# Fitting a nanobody to a Thermococcus RelE/ParE toxin

How can a binder pair with an exposed strand, cover hydrophobic side chains and accommodate both acidic and basic neighbours? This is the problem posed by a site on a Thermococcus RelE/ParE family toxin, part of a type II toxin-antitoxin system.

Target: MSYELILSGKSEKALKKAPPEDRKRIVSALFKLKENPWAMQYKKLRGYPFYRVRVGDWRIIYTVDDEARIVYVVRLGKREGVYDSL

Starting nanobody: EVQLLESGGGEVQPGGSLRLSCAASGFTFRFYTMSWYRQAPGKQREWVSTIDSDGDTDYAESVKGRFTISRDNAKNTLYLQMSSLRAEDTAVYYCAREPSLSDVLSGNTDPVWGQGTLVTVKP

All structures and binding outcomes here are computed, and none has been measured. Residues are numbered sequentially along each chain, not by an antibody scheme. Each round mutates the parent, meaning the best nanobody so far.

## Round 1: Y32→H and L105→R

Y32 in CDR1 rests against target I6, while L105 in CDR3 grazes target V27 and F31. What happens when both become more polar?

Prediction: The variant is predicted to bind far worse, and it cannot be placed reliably on the target. Both positions face hydrophobic residues, so either mutation could be responsible.

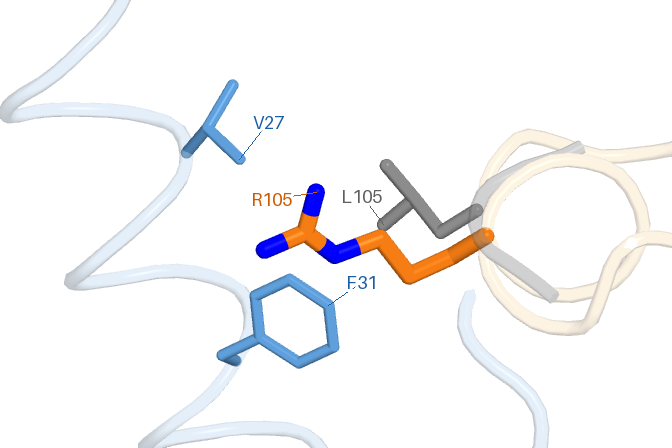
L105→R overlaid on the parent's pose near target V27 and F31, with the old side chain gray, the new one orange and target residues blue. Only one of the repeated predictions is pictured each time, with dashes for its possible hydrogen bonds; only those that persist from model to model count as bonds in the text.

## Round 2: Y32→E and S53→D

Y32 touches target I6. S53 in CDR2 lies against target Y72, hydrogen-bonding to it and to the G9 backbone. How do acids fare here?

Prediction: Much weaker binding is predicted, with no dependable arrangement of the complex. Either carboxylate may lose water without gaining a compensating partner.

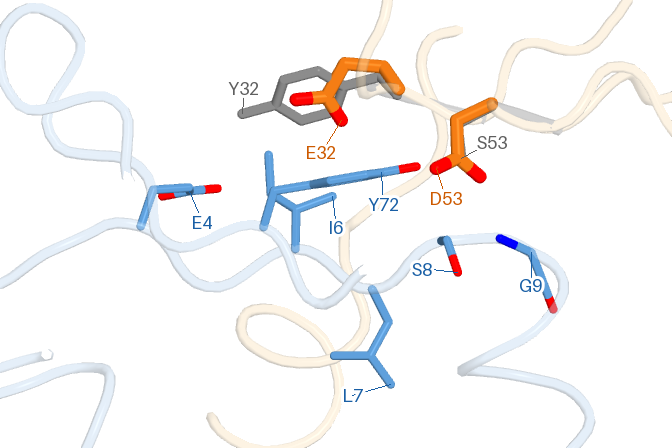
Y32→E and S53→D on the parent's pose, near target I6, G9 and Y72.

## Round 3: S100→K

S100 in CDR3 hydrogen-bonds to target E4. What does a lysine do opposite this acid?

Prediction: This nanobody is predicted to bind far more weakly, and its position is uncertain. Despite the complementary charge, lysine may be too large to fit beside the target strand.

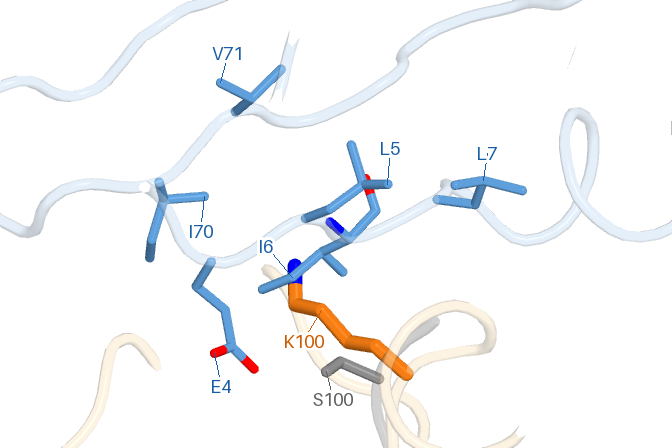
S100→K on the parent's pose, near target E4 and I6.

## Round 4: F31→I and D54→L

Binder F31 covers target I6, I70 and Y72. Binder D54 forms a salt bridge with target R75 and hydrogen-bonds to the G9 and K10 backbone. What if both become aliphatic?

Prediction: The pair is predicted to bind much worse, leaving no trustworthy contacts. Leucine cannot make aspartate's polar bonds and isoleucine lacks a broad ring; either loss could matter.

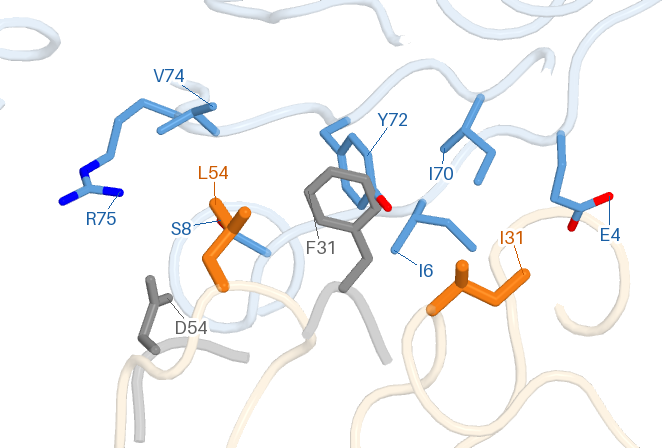
F31→I and D54→L with target I6, I70, Y72 and R75.

## Round 5: S102→F

S102 in CDR3 bonds to the backbone of target L5 through both its own backbone and its hydroxyl, and touches target K34. How does phenylalanine compare?

Prediction: It is predicted to bind worse, without a clear binding geometry. Losing the hydroxyl and adding bulk probably disturb the strand pairing.

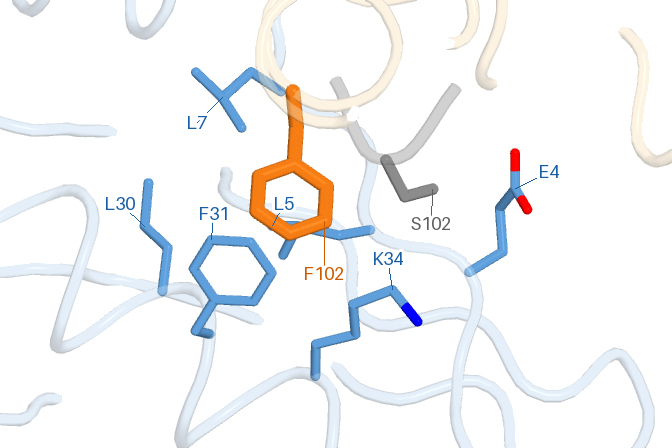
S102→F on the parent's pose, near target L5 and K34.

## Round 6: D52→L and S102→Q

D52 in CDR2 sits against target G9, and binder S102 bonds to the target's L5 backbone. What follows from leucine and glutamine?

Prediction: Binding is predicted to be far weaker, and the complex is poorly defined. Glutamine may be too long to replace serine's bond, though D52→L could also contribute.

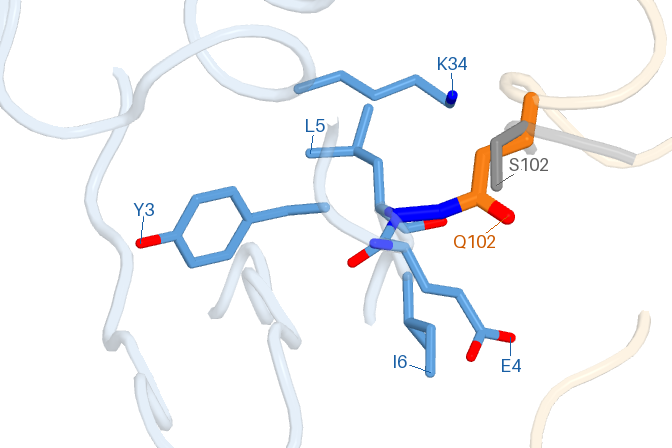
S102→Q with target E4, L5 and K34.

## Round 7: S53→L

Binder S53 lies against target Y72 and bonds to it and the G9 backbone. How does leucine suit this aromatic neighbour?

Prediction: The mutant is predicted to bind far worse and finds no convincing placement. The space between ring and backbone is probably too tight.

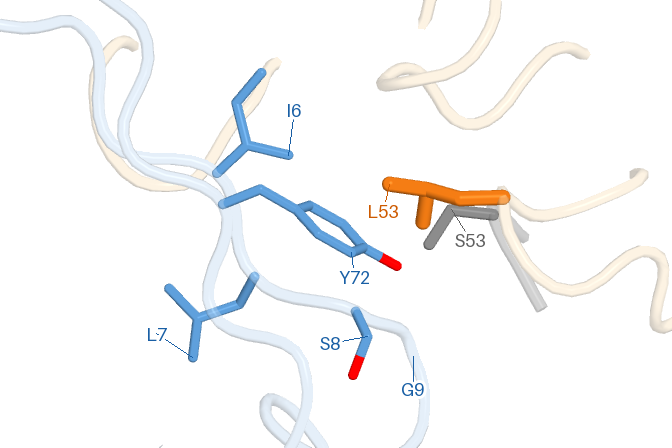
S53→L with target G9 and Y72.

## Round 8: S53→V and S102→W

These serines hydrogen-bond to the target backbone, S53 at G9 and S102 at L5. What do hydrophobic replacements do?

Prediction: Together they are predicted to weaken binding greatly, and the new contacts are unclear. Each removes a hydroxyl and adds bulk, so crowding is plausible at either site.

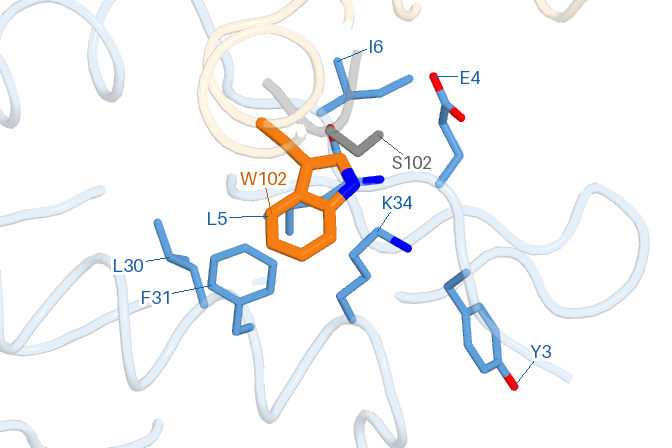
S102→W on the parent's pose, near target L5, F31 and K34.

## Round 9: Y32→M and D54→N

Binder Y32 contacts target I6, while binder D54 engages target R75 and nearby backbone. Can methionine and asparagine fill these roles?

Prediction: The variant is predicted to bind much more weakly, with no reliable pose. The missing ring, the missing charge or both may explain it.

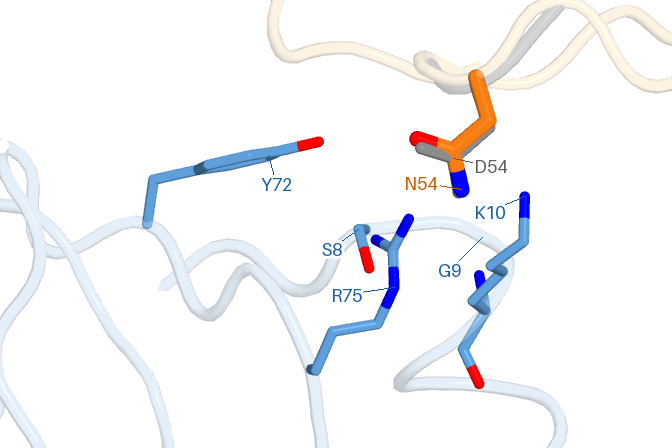
D54→N on the parent's pose, near target G9, K10 and R75.

## Round 10: L101→Y

L101 in CDR3 pairs backbone to backbone with target L5 and nestles against L5 and L7. What does a larger, aromatic residue do?

Prediction: This design is predicted to bind better and becomes the parent. Y101 keeps those contacts and also reaches L15 on a target helix, probably filling the hydrophobic patch more completely. Elsewhere, binder D54 and S100 gain packing against target K10 and E4 respectively, while binder S102 loses a hydrogen bond to E4.

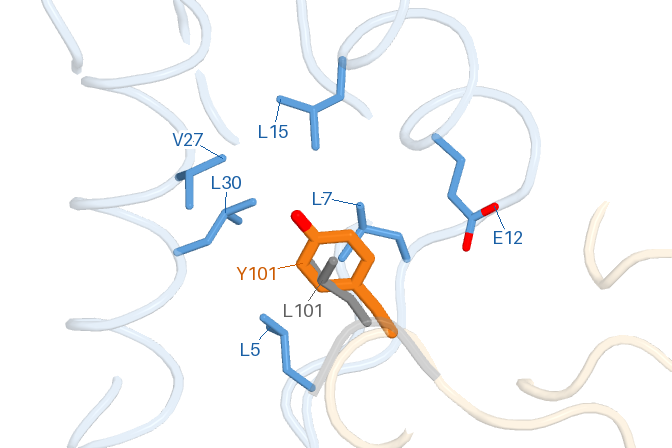
L101→Y with target L5, L7 and L15.

## Round 11: F31→Y

Binder F31 lies over target I6, I70 and Y72. What does adding a hydroxyl change?

Prediction: The variant is predicted to bind about as well, so the parent stays. Y31 hydrogen-bonds to target D65, which also gains a salt bridge with binder R30. Lost packing, of the ring on target I6 and binder D54 on target K10, may offset this.

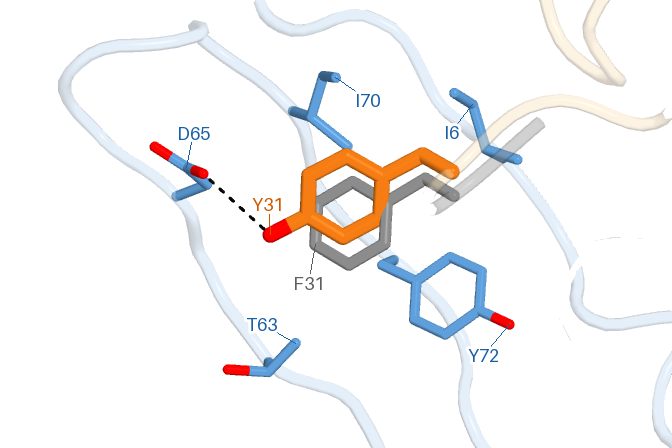
F31→Y with target I6, D65, I70 and Y72.

## Round 12: S100→I

Binder S100 now both touches and hydrogen-bonds to target E4. How does isoleucine fare?

Prediction: It is predicted to bind far worse. I100 contacts target E4 and I6 but cannot make the hydrogen bond, and binder D54 stops packing against target K10. As with lysine, a larger residue seems a poor substitute for the small hydroxyl.

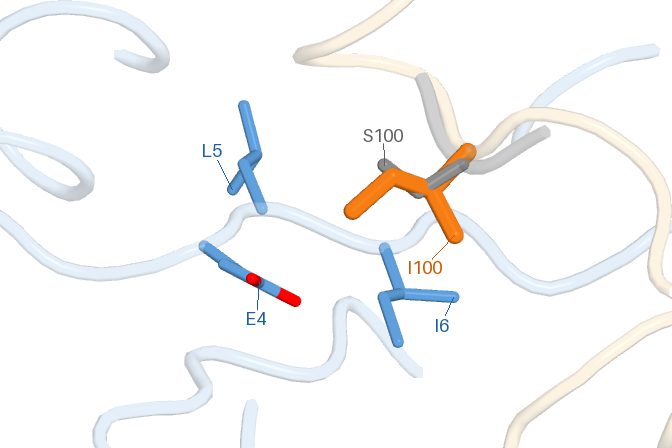
S100→I with target E4, L5 and I6.

## Round 13: Y101→N

Binder Y101 pairs with the target strand and covers its L5, L7 and nearby L15. What if the side chain is small and polar?

Prediction: Far weaker binding is predicted, and no settled pose emerges. Asparagine could still pair through its backbone, which suggests that hydrophobic coverage matters here.

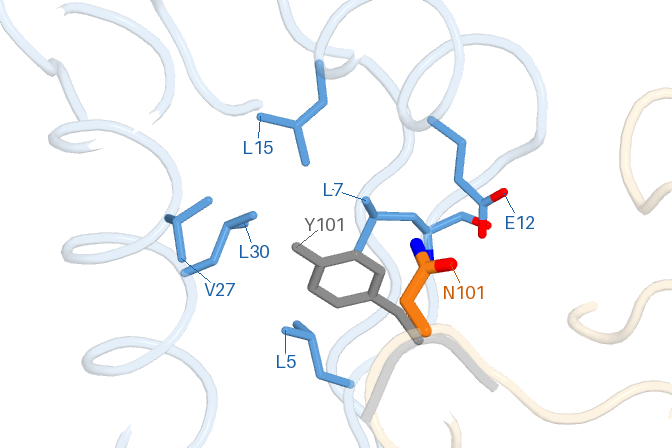
Y101→N on the parent's pose, near target L5, L7 and L15.

## Round 14: T28→H and F31→Y

T28 in CDR1 only brushes target D65, A68 and I70, while binder F31 covers target I6, I70 and Y72. How does this combination compare?

Prediction: It is predicted to bind more tightly, and both mutations join the parent. H28 rests on target A68 and I70, and Y31 bonds to target D65. Since F31→Y alone makes little difference, histidine's packing likely tips the balance, perhaps together with Y31.

CDR2 contacts also shift. Binder D54 trades its bonds to the target backbone for one to Y72, binder D52 bonds to the target's G9 backbone, and binder D56 gains a salt bridge with target K10.

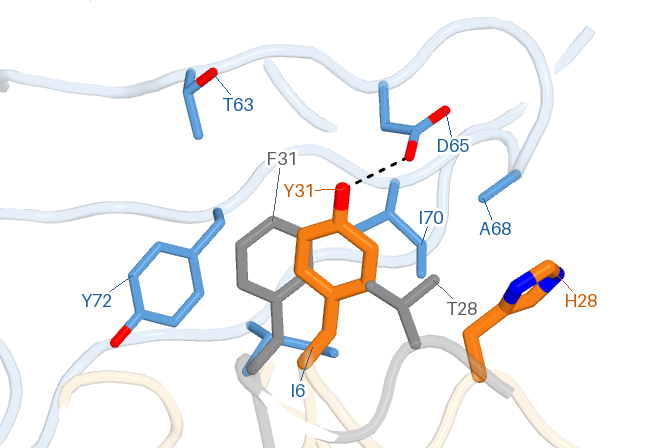
T28→H and F31→Y with target D65, A68, I70 and Y72.

## Round 15: S53→A

In this parent, binder S53 simply leans on target Y72. What does removing its hydroxyl do?

Prediction: The alanine variant is predicted to bind better and is carried forward. A53 still touches Y72, so the contacts do not explain the gain. Possibly alanine sheds an unpaired hydroxyl while avoiding the bulk of aspartate, leucine or valine.

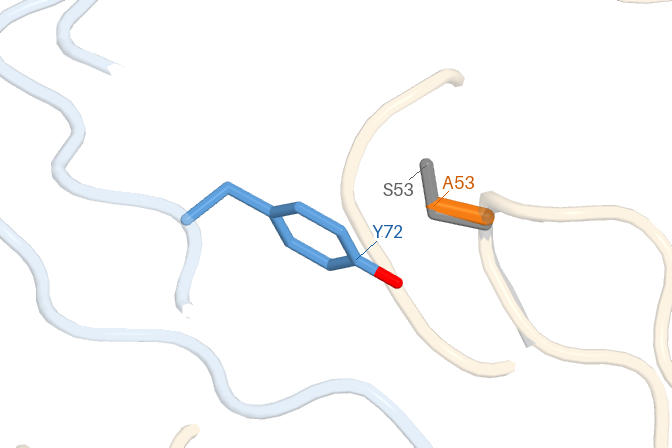
S53→A with target Y72.

## Round 16: S102→R

Binder S102 still bonds to the target's L5 backbone and touches K34. How does arginine suit this spot?

Prediction: The mutant is predicted to bind much worse, with its placement in doubt. Repulsion from K34 may contribute, but all replacements tried here share greater size and the loss of the hydroxyl.

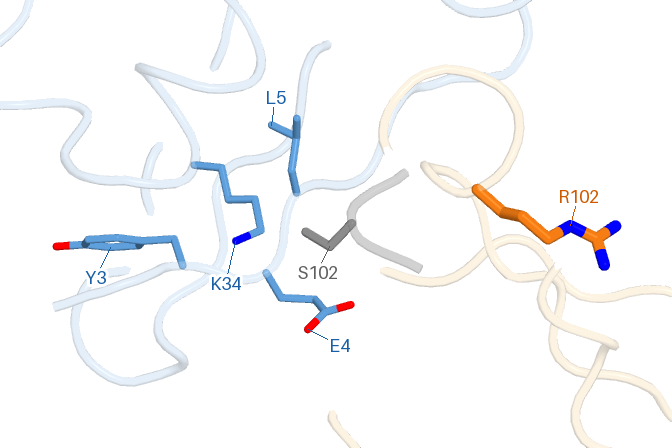
S102→R on the parent's pose, near target L5 and K34.

## Round 17: Y31→D and D58→E

Binder Y31 bonds to target D65 and covers I70 and Y72, while D58 in CDR2 scarcely reaches target K13. What do these acidic replacements do?

Prediction: The design is predicted to bind far more weakly and has no well-defined interface. Replacing a ring with a negative charge near D65 is a plausible cause, although D58→E is not tested separately.

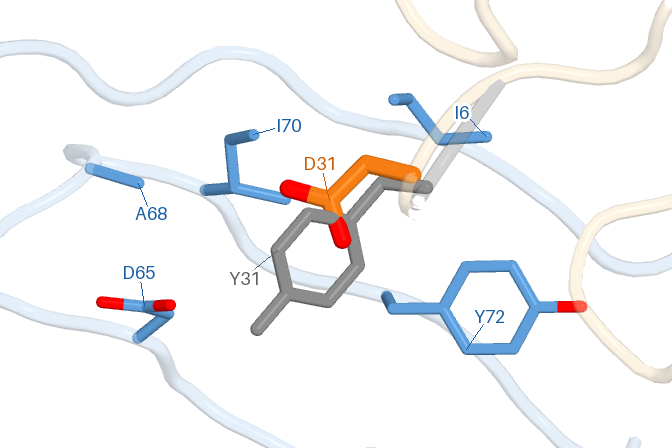
Y31→D on the parent's pose, near target D65, I70 and Y72.

## The resulting design

The best design comes from round 15 and carries T28→H, F31→Y, S53→A and L101→Y. It is predicted to bind far better than the start, with a confidently modelled interface.

Final nanobody: EVQLLESGGGEVQPGGSLRLSCAASGFHFRYYTMSWYRQAPGKQREWVSTIDADGDTDYAESVKGRFTISRDNAKNTLYLQMSSLRAEDTAVYYCAREPSYSDVLSGNTDPVWGQGTLVTVKP

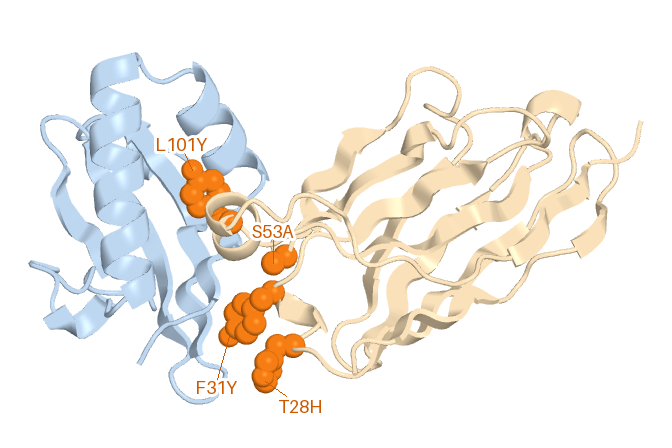
The final complex, with the target pale blue, the binder pale orange and the mutated side chains as orange spheres.

## What this target wants

In CDR3, the predictions favor backbone pairing with target L5 and a large aromatic between small serines. Binder Y101 covers target L5, L7, L15 and, in the final model, L30. Binder S100 bonds to target E4, and S102 to the L5 backbone.

In CDR1, they favor rings: H28 against target A68 and I70, Y31 against target D65, I70 and Y72, and Y32 against target I6. In CDR2, they favor a tiny A53 beside target Y72, with binder D52, D54 and D56 supplying polar contacts. Support for Y32 and these aspartates is less direct, since none is mutated alone.

The predictions disfavor bulk at binder positions 53, 100 and 102, even with a seemingly complementary charge, and a small polar residue at 101.